# Side chains at the interface between a minibinder and FadM

The surface covered in this design is a stretch of beta strands and neighbouring loops on FadM, a bacterial long-chain acyl-CoA thioesterase. The strands offer a phenylalanine, threonines, a histidine and some charged side chains. One loop presents two glycines and another phenylalanine, and a second carries a lysine and a proline. An 84-residue minibinder lays two helices across this patch.

The target sequence: MQVYSIGMKFTATHCVRSYELDAYNHVNNAVYLQYLEYGRMEFLKAVHFDYEGLTRAGYSLFITHVDIRYRVPARLFDVLSIEAEPVKLGGFSGTFHQRILNQRNEVCAEADVTWCCTNSNGKPARIPDEFRVPELSPTV

The starting binder: SEEEKPFEELSEEDKELFAEAIELIIEQAKELMEKGDWNEENLKGLYMLLRIAFSFGVGKEVEKYAKESPAMEKLLKEYKEIFN

Predicted starting complex, target first:
Amino acid sequence: MQVYSIGMKFTATHCVRSYELDAYNHVNNAVYLQYLEYGRMEFLKAVHFDYEGLTRAGYSLFITHVDIRYRVPARLFDVLSIEAEPVKLGGFSGTFHQRILNQRNEVCAEADVTWCCTNSNGKPARIPDEFRVPELSPTV
Amino acid sequence: SEEEKPFEELSEEDKELFAEAIELIIEQAKELMEKGDWNEENLKGLYMLLRIAFSFGVGKEVEKYAKESPAMEKLLKEYKEIFN
Repeated sequence: MQVYSIGMKFTATHCVRSYELDAYNHVNNAVYLQYLEYGRMEFLKAVHFDYEGLTRAGYSLFITHVDIRYRVPARLFDVLSIEAEPVKLGGFSGTFHQRILNQRNEVCAEADVTWCCTNSNGKPARIPDEFRVPELSPTV
Repeated sequence: SEEEKPFEELSEEDKELFAEAIELIIEQAKELMEKGDWNEENLKGLYMLLRIAFSFGVGKEVEKYAKESPAMEKLLKEYKEIFN
């Protein structure tokens, strides 16, 4: 049996605002991507990932792929729970699985979000050991 | 302007990172093709992954993998039309 590092699921909250809606009074699909980003940034804060230090050291993190599925529409004043959980960690990349649930625990959106790390030369790079946190490694 | 080099000259770490980049490209391109989501917005990240793969200086190896994946082959062809 191989023991993998401990991953962490984190949840952020957001109340839907009027300017986030489309003509059908549902949250615009593009806005869900902003919710997902908010959830990931809150995750990094919660685990004390030194994002600004990483940037000062010349590394960049960026999103290469978002595989999102829209399910129950979110509506005005819904209180959304935005989950972020690492499910894959590679040499220079990783994947978060994220869900957005309304106050009735219905899944509004579900996504796999892949990030990548490059060094100051624009080449793929491992996150340096001094910036690594165990919570970025998946539990499985 | 990067000179082509043999794959075998890459460090072991660079070989691993290159392989990871290729796997991501093939997997993500296949997903977009299967879902019918082949559009400029969704392709931005894949173009960055291709640029990453080419940054190793082993462009012939990138092209070899593209021939084995219809989705990556389509991606590479369109990438060259936009950026060449």

Every structure and every effect on binding described here is computed, not measured. Each variant makes one replacement in the reference, the best design so far, which stays in place unless a variant beats it.

Variant 1. Binder Glu27, on helix 1, only grazes target Lys88. Would glutamate 27 to glutamine be a step backward? Prediction: no, more like standing still. The glutamine makes no lasting contact with the target, and the negative charge it replaces seems to contribute little.

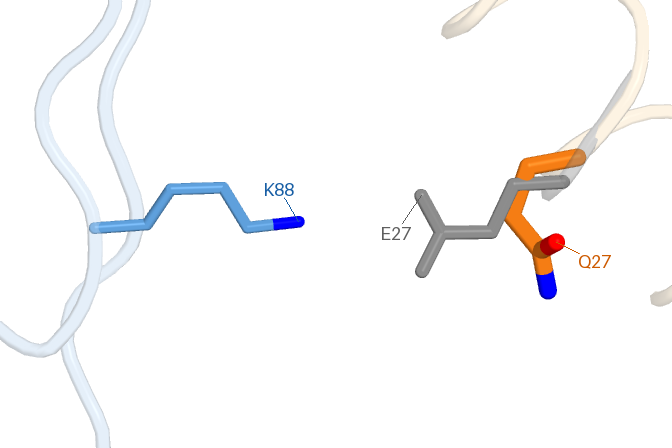
Glutamate 27 to glutamine near target Lys88, with the old side chain gray, the new one orange and target residues blue. The close-ups each come from a single predicted structure, whose polar contacts are dashed; the text follows the consensus of the predictions, so the two can differ.

Variant 2. Binder Glu20, on helix 1, lies against target Gly90, Gly91 and Phe92. It hydrogen-bonds to the backbone of Gly91, Phe92 and Ser93, and to the Ser93 side chain. Is glutamate 20 to aspartate deleterious to binding? Prediction: yes, severely. No reliable binding arrangement emerges. Aspartate keeps the charge but is one carbon shorter, so it probably cannot reach the same partners.

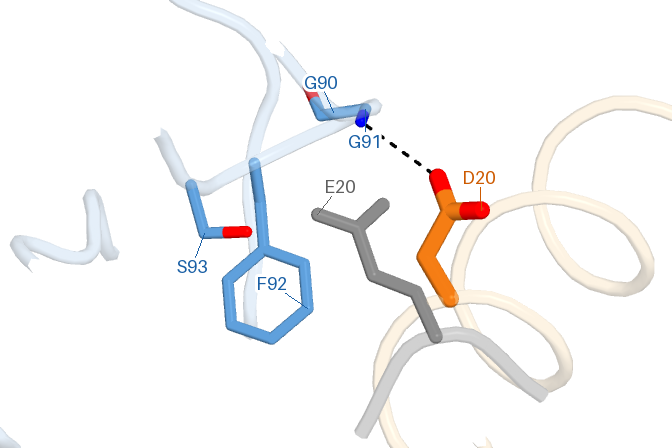
Glutamate 20 to aspartate beside target Gly90, Gly91, Phe92 and Ser93.

Variant 3. The reference retains Glu20 and its hydrogen bonds to the target's glycine-rich loop. True or false: glutamate 20 to leucine would outperform the reference. Prediction: false, it would underperform badly. The binder's placement again becomes uncertain. A leucine side chain cannot accept hydrogen bonds, which likely explains the loss.

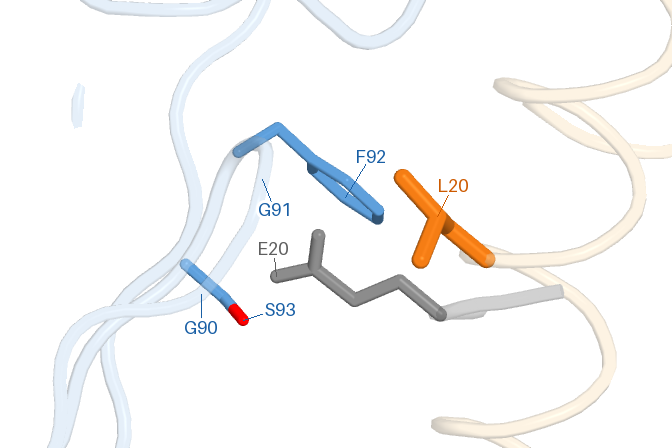
Glutamate 20 to leucine beside target Gly90 through Ser93.

Variant 4. Binder Gly45, on helix 2, makes faint contact with target Thr64. Does glycine 45 to serine favour or disfavour binding? Prediction: it disfavours binding. Serine rests against Thr64 and hydrogen-bonds to its backbone, but binder Leu17 loses target Pro124 and binder Ile52 loses target Thr118. Even a small side chain here may lever the binder out of position.

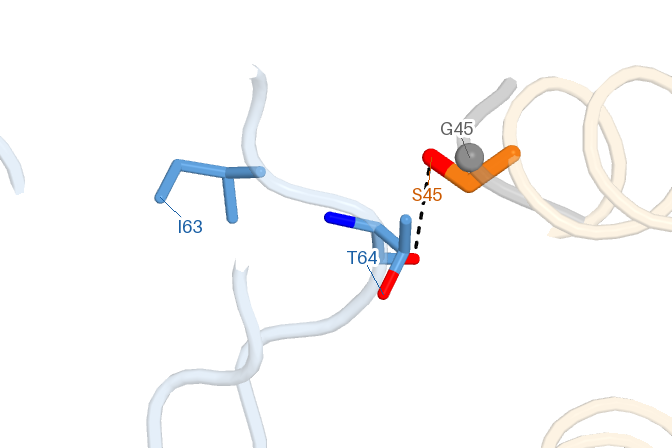
Glycine 45 to serine near target Ile63 and Thr64.

Variant 5. Binder Gly45 sits beside target Thr64 with no side chain to accommodate. Does glycine 45 to tyrosine raise, lower or preserve binding? Prediction: it lowers it sharply. The complex cannot be modelled with confidence. Together with the serine result, this suggests very little room between helix and strand.

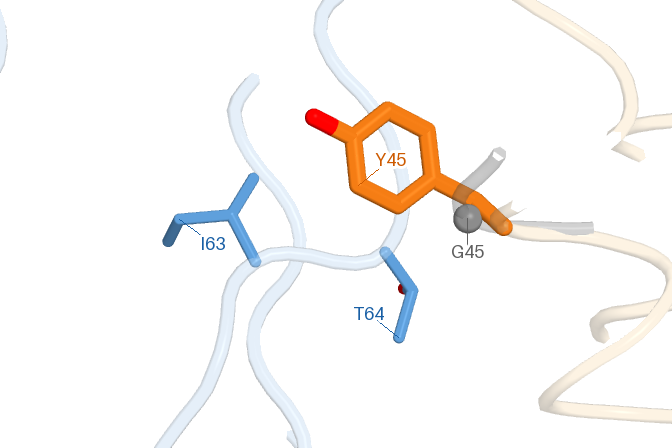
Glycine 45 to tyrosine near target Ile63 and Thr64.

Variant 6. Binder Ala21, on helix 1, sets its methyl group against target Phe92. Would alanine 21 to leucine be a step backward? Prediction: yes, binding worsens greatly. The binder finds no convincing position. Leucine often suits an aromatic neighbour, but here it probably crowds the space that the ring needs.

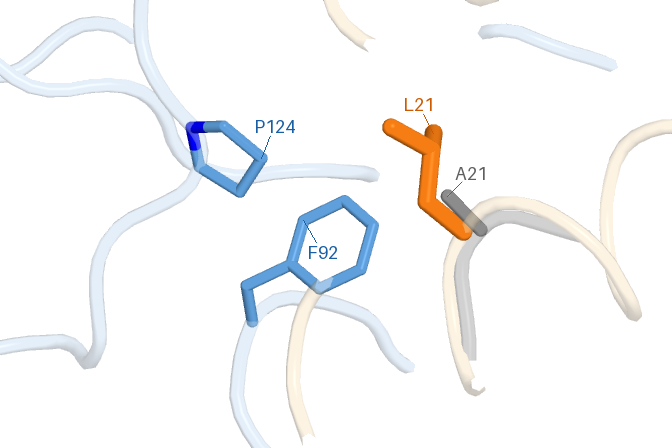
Alanine 21 to leucine near target Phe92 and Pro124.

Variant 7. Binder Leu24, on helix 1, brushes target Phe92, Ser93, Thr114 and Cys116. Is leucine 24 to valine deleterious to binding? Prediction: yes, strongly. There is no dependable structure to inspect, but the shorter, beta-branched valine may leave a gap or strain the helix. Light contacts need not mean that a residue is dispensable.

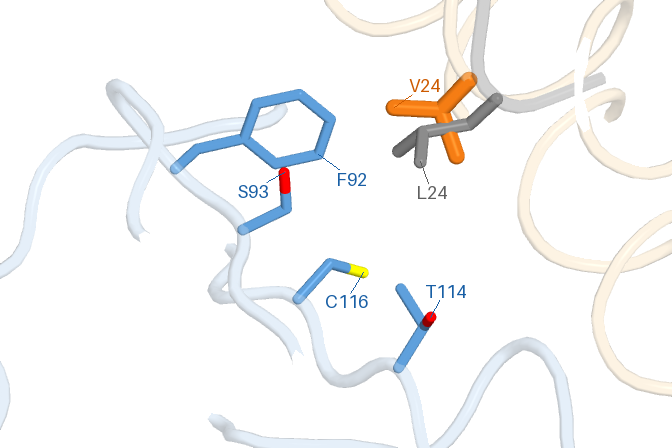
Leucine 24 to valine among target Phe92, Ser93, Thr114 and Cys116.

Variant 8. Binder Lys35, on helix 1, forms a salt bridge with target Asp67. True or false: lysine 35 to glutamine would outperform the reference. Prediction: false, it would underperform. The neutral glutamine scarcely reaches Asp67, so the missing charge pair is the likely cost.

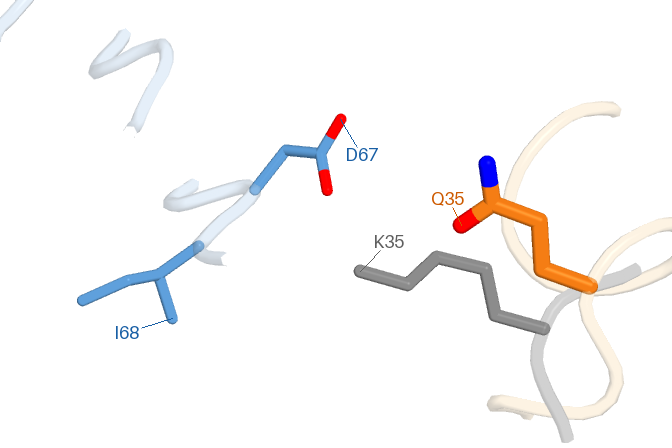
Lysine 35 to glutamine near target Asp67 and Ile68.

Variant 9. Binder Gln28, on helix 1, leans against target His65. Does glutamine 28 to histidine favour or disfavour binding? Prediction: it favours binding. The histidine keeps that contact and also meets target Thr114, suggesting that a flat ring fits this spot better than a flexible amide. His28 is carried forward in the new reference.

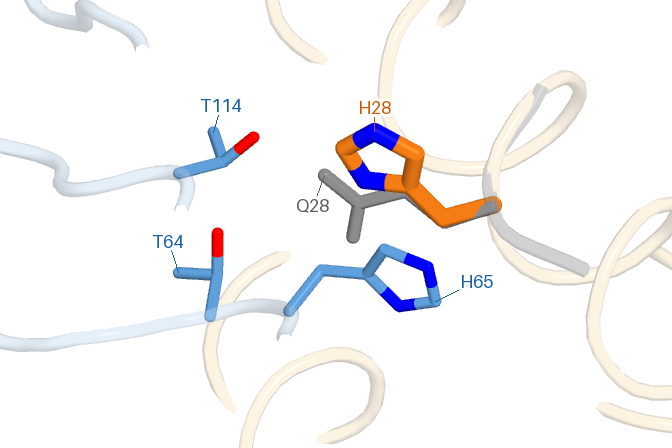
Glutamine 28 to histidine near target Thr64, His65 and Thr114.

Variant 10. Binder Ala19, on helix 1, has no consistent contact with the target. Does alanine 19 to glutamate raise, lower or preserve binding? Prediction: it preserves it. The glutamate also stays clear of the target, which probably explains the tie. Elsewhere, binder Lys35 comes near the similarly charged target Arg69 without evident cost. The reference keeps alanine.

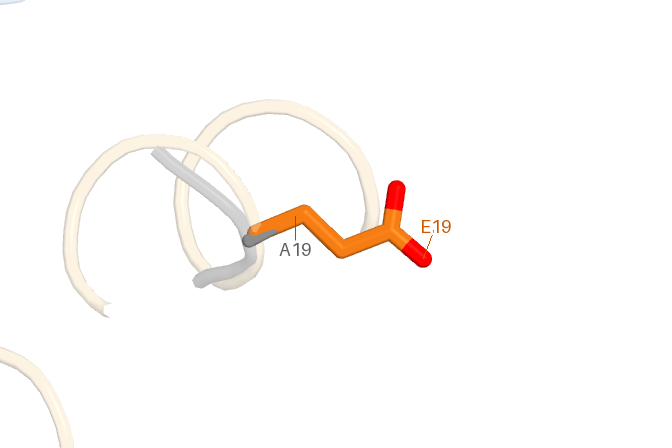
Alanine 19 to glutamate, with no target residue close enough to draw.

Variant 11. Binder Leu46, on helix 2, just skims target Thr64. Would leucine 46 to glutamine be a step backward? Prediction: no, a step forward. Glutamine only grazes target Thr64 and His65, so the contacts do not explain the gain, though an amide may suit these polar neighbours better. This variant becomes the reference, carrying His28 and Gln46.

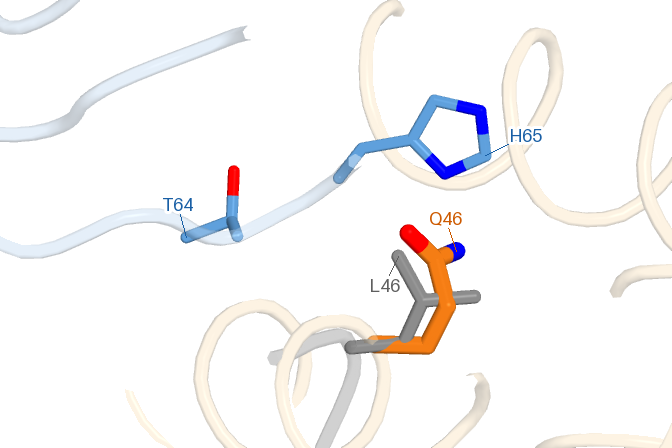
Leucine 46 to glutamine near target Thr64 and His65.

Variant 12. Binder His28 rests against target His65 and Thr114. Is the reversal, histidine 28 to glutamine, deleterious to binding? Prediction: yes, deleterious. Glutamine still contacts His65 and even hydrogen-bonds to Thr114. The ring's close fit appears to be worth more than that bond, in agreement with variant 9.

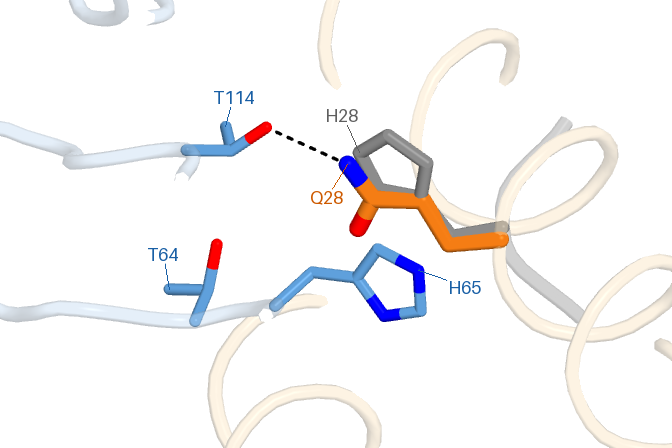
Histidine 28 to glutamine near target Thr64, His65 and Thr114.

Variant 13. Binder Leu24 now lightly contacts target Lys88 as well as Phe92, Ser93, Thr114 and Cys116. True or false: leucine 24 to glutamate would outperform the reference. Prediction: false, it would fall far behind. The glutamate hydrogen-bonds to Ser93, while binder Glu20 loses its snug fit against target Gly91. Partly burying a charge is probably costly, and with valine also faring poorly, the site seems to need both leucine's shape and its nonpolar character.

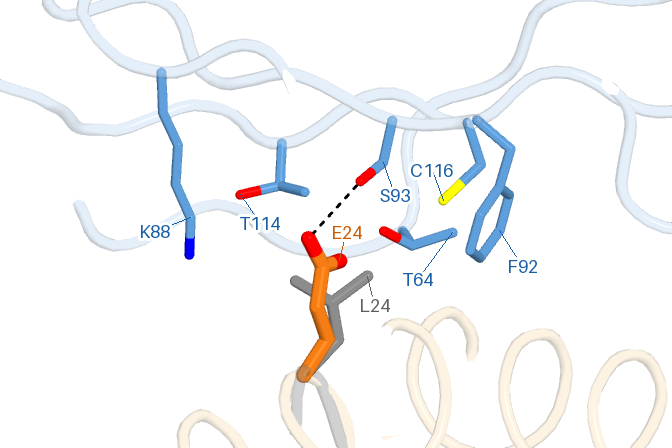
Leucine 24 to glutamate among target Lys88, Phe92, Ser93, Thr114 and Cys116.

Variant 14. Binder Leu32, on helix 1, presses against target His65. Does leucine 32 to threonine favour or disfavour binding? Prediction: it disfavours binding. Threonine makes only glancing contact with His65, and is probably too short to cover the ring as leucine does.

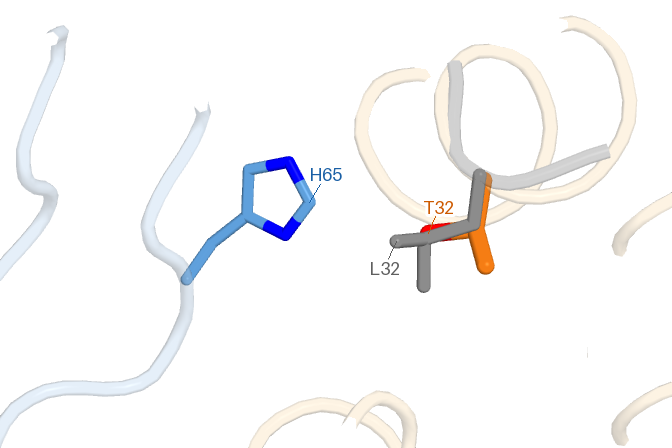
Leucine 32 to threonine beside target His65.

Variant 15. In the current reference, binder Ile52 on helix 2 contacts target Phe92 and Pro124. Does isoleucine 52 to methionine raise, lower or preserve binding? Prediction: it raises it. Methionine keeps Pro124 and trades Phe92 for target Phe62 and Thr118. Elsewhere, target Lys123 gains a salt bridge with binder Asp14 and contact with binder Phe56, and binder Asn42 hydrogen-bonds to the backbone of target Val66. The longer, unbranched side chain may let both helices settle more closely. Met52 joins His28 and Gln46 in the reference.

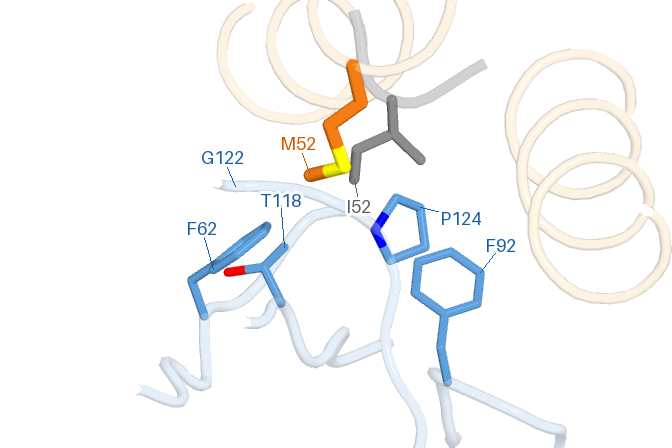
Isoleucine 52 to methionine among target Phe62, Phe92, Thr118 and Pro124.

Variant 16. Binder Phe56, on helix 2, lies along target Asn121, Gly122 and Lys123. Would phenylalanine 56 to arginine be a step backward? Prediction: yes, binding worsens. Arginine merely brushes target Lys123 and Pro124. Binder Asn42 loses its bond to target Val66, and binder Met52 loses target Phe62. Binder Lys35 does move away from target Arg69, but that apparently cannot offset exchanging a broad ring for a positive charge beside a lysine.

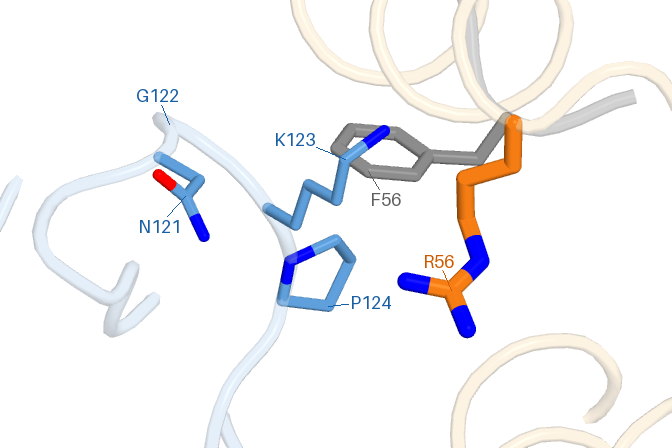
Phenylalanine 56 to arginine beside target Asn121 through Pro124.

Variant 17. Binder Glu20 still contacts target Gly90 and Phe92 and hydrogen-bonds along Gly91 to Ser93. Is glutamate 20 to tyrosine deleterious to binding? Prediction: yes, severely. Tyrosine sits against Phe92 but makes none of those hydrogen bonds, and binder Leu17 loses target Gly91. An aromatic contact seems a poor substitute for the carboxylate.

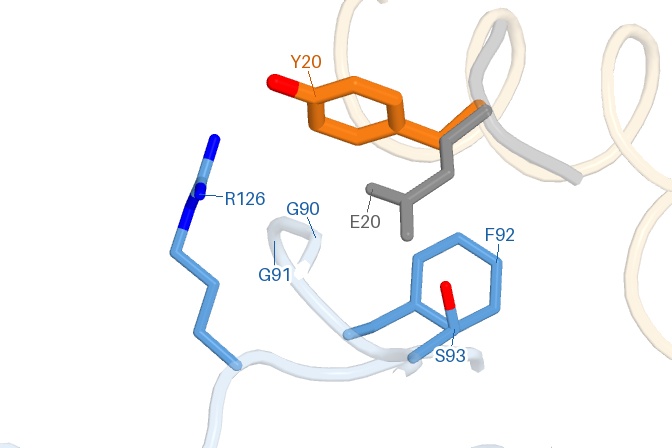
Glutamate 20 to tyrosine near target Gly90 through Ser93 and Arg126.

Variant 18. Binder Glu20 holds the same target loop as in variant 3, but the reference has since changed elsewhere. True or false: glutamate 20 to leucine would now outperform the reference. Prediction: false, it would underperform by a wide margin. Leucine keeps only the contact with target Phe92. Binder Leu17, Glu31 and Asn42 also lose interactions with target Pro124, Asp67 and Val66, respectively, suggesting that Glu20 helps position the whole binder.

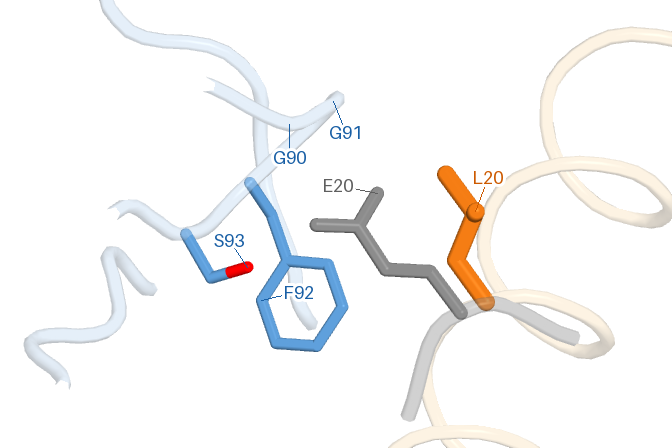
Glutamate 20 to leucine beside target Gly90, Gly91, Phe92 and Ser93.

Variant 19. Binder Leu17, on helix 1, spans both target loops, touching Gly91, Phe92, Pro124 and Ala125. Does leucine 17 to glycine favour or disfavour binding? Prediction: it strongly disfavours binding. Only faint contact with Phe92 and Pro124 remains, and binder Glu20, Glu31 and Leu49 no longer fit against target Gly90, Asp67 and Phe92, respectively. Glycine probably leaves a hole and may also loosen the helix.

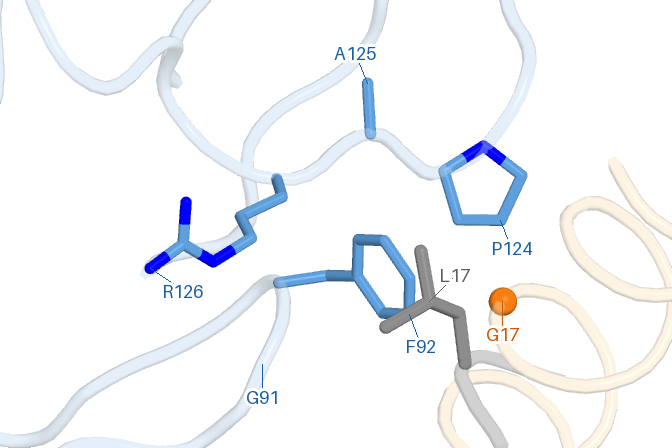
Leucine 17 to glycine among target Gly91, Phe92, Pro124 and Ala125.

The best design overall is variant 15, which combines glutamine 28 to histidine, leucine 46 to glutamine and isoleucine 52 to methionine. It is predicted to bind far better than the starting binder, and its interface is modelled with confidence.

Its sequence: SEEEKPFEELSEEDKELFAEAIELIIEHAKELMEKGDWNEENLKGQYMLLRMAFSFGVGKEVEKYAKESPAMEKLLKEYKEIFN

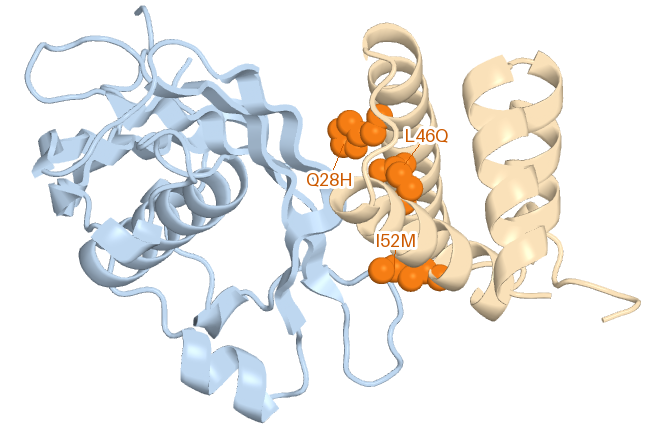
The final complex, with the target pale blue, the binder pale orange and side chains that differ from the start as orange spheres.

So what does FadM want from a binder? At the target's Gly90 to Ser93 segment, the predictions favour a glutamate at binder position 20, with the reach to hydrogen-bond to the backbone and to Ser93. Around target Phe92 they favour nonpolar side chains of particular sizes: leucine at binder positions 17 and 24, and a small alanine at 21.

Along the strands, they favour binder His28 and Leu32 against target His65, and binder Lys35 opposite target Asp67. Near target Thr64, the binder does best with glycine at 45 and a polar glutamine at 46. Toward the target's Pro124 loop, the preference is for a flexible methionine at binder position 52 and an aromatic phenylalanine at 56. Binder positions 19 and 27 tolerate the one replacement tried at each.

The predictions argue against shortening the binder's Glu20 or removing its carboxylate, adding bulk at 21 or 45, trimming the leucines at 17, 24 or 32, placing charge at 24 or 56, and neutralising Lys35. They also give little reward for a new hydrogen bond that comes at the expense of an existing close fit.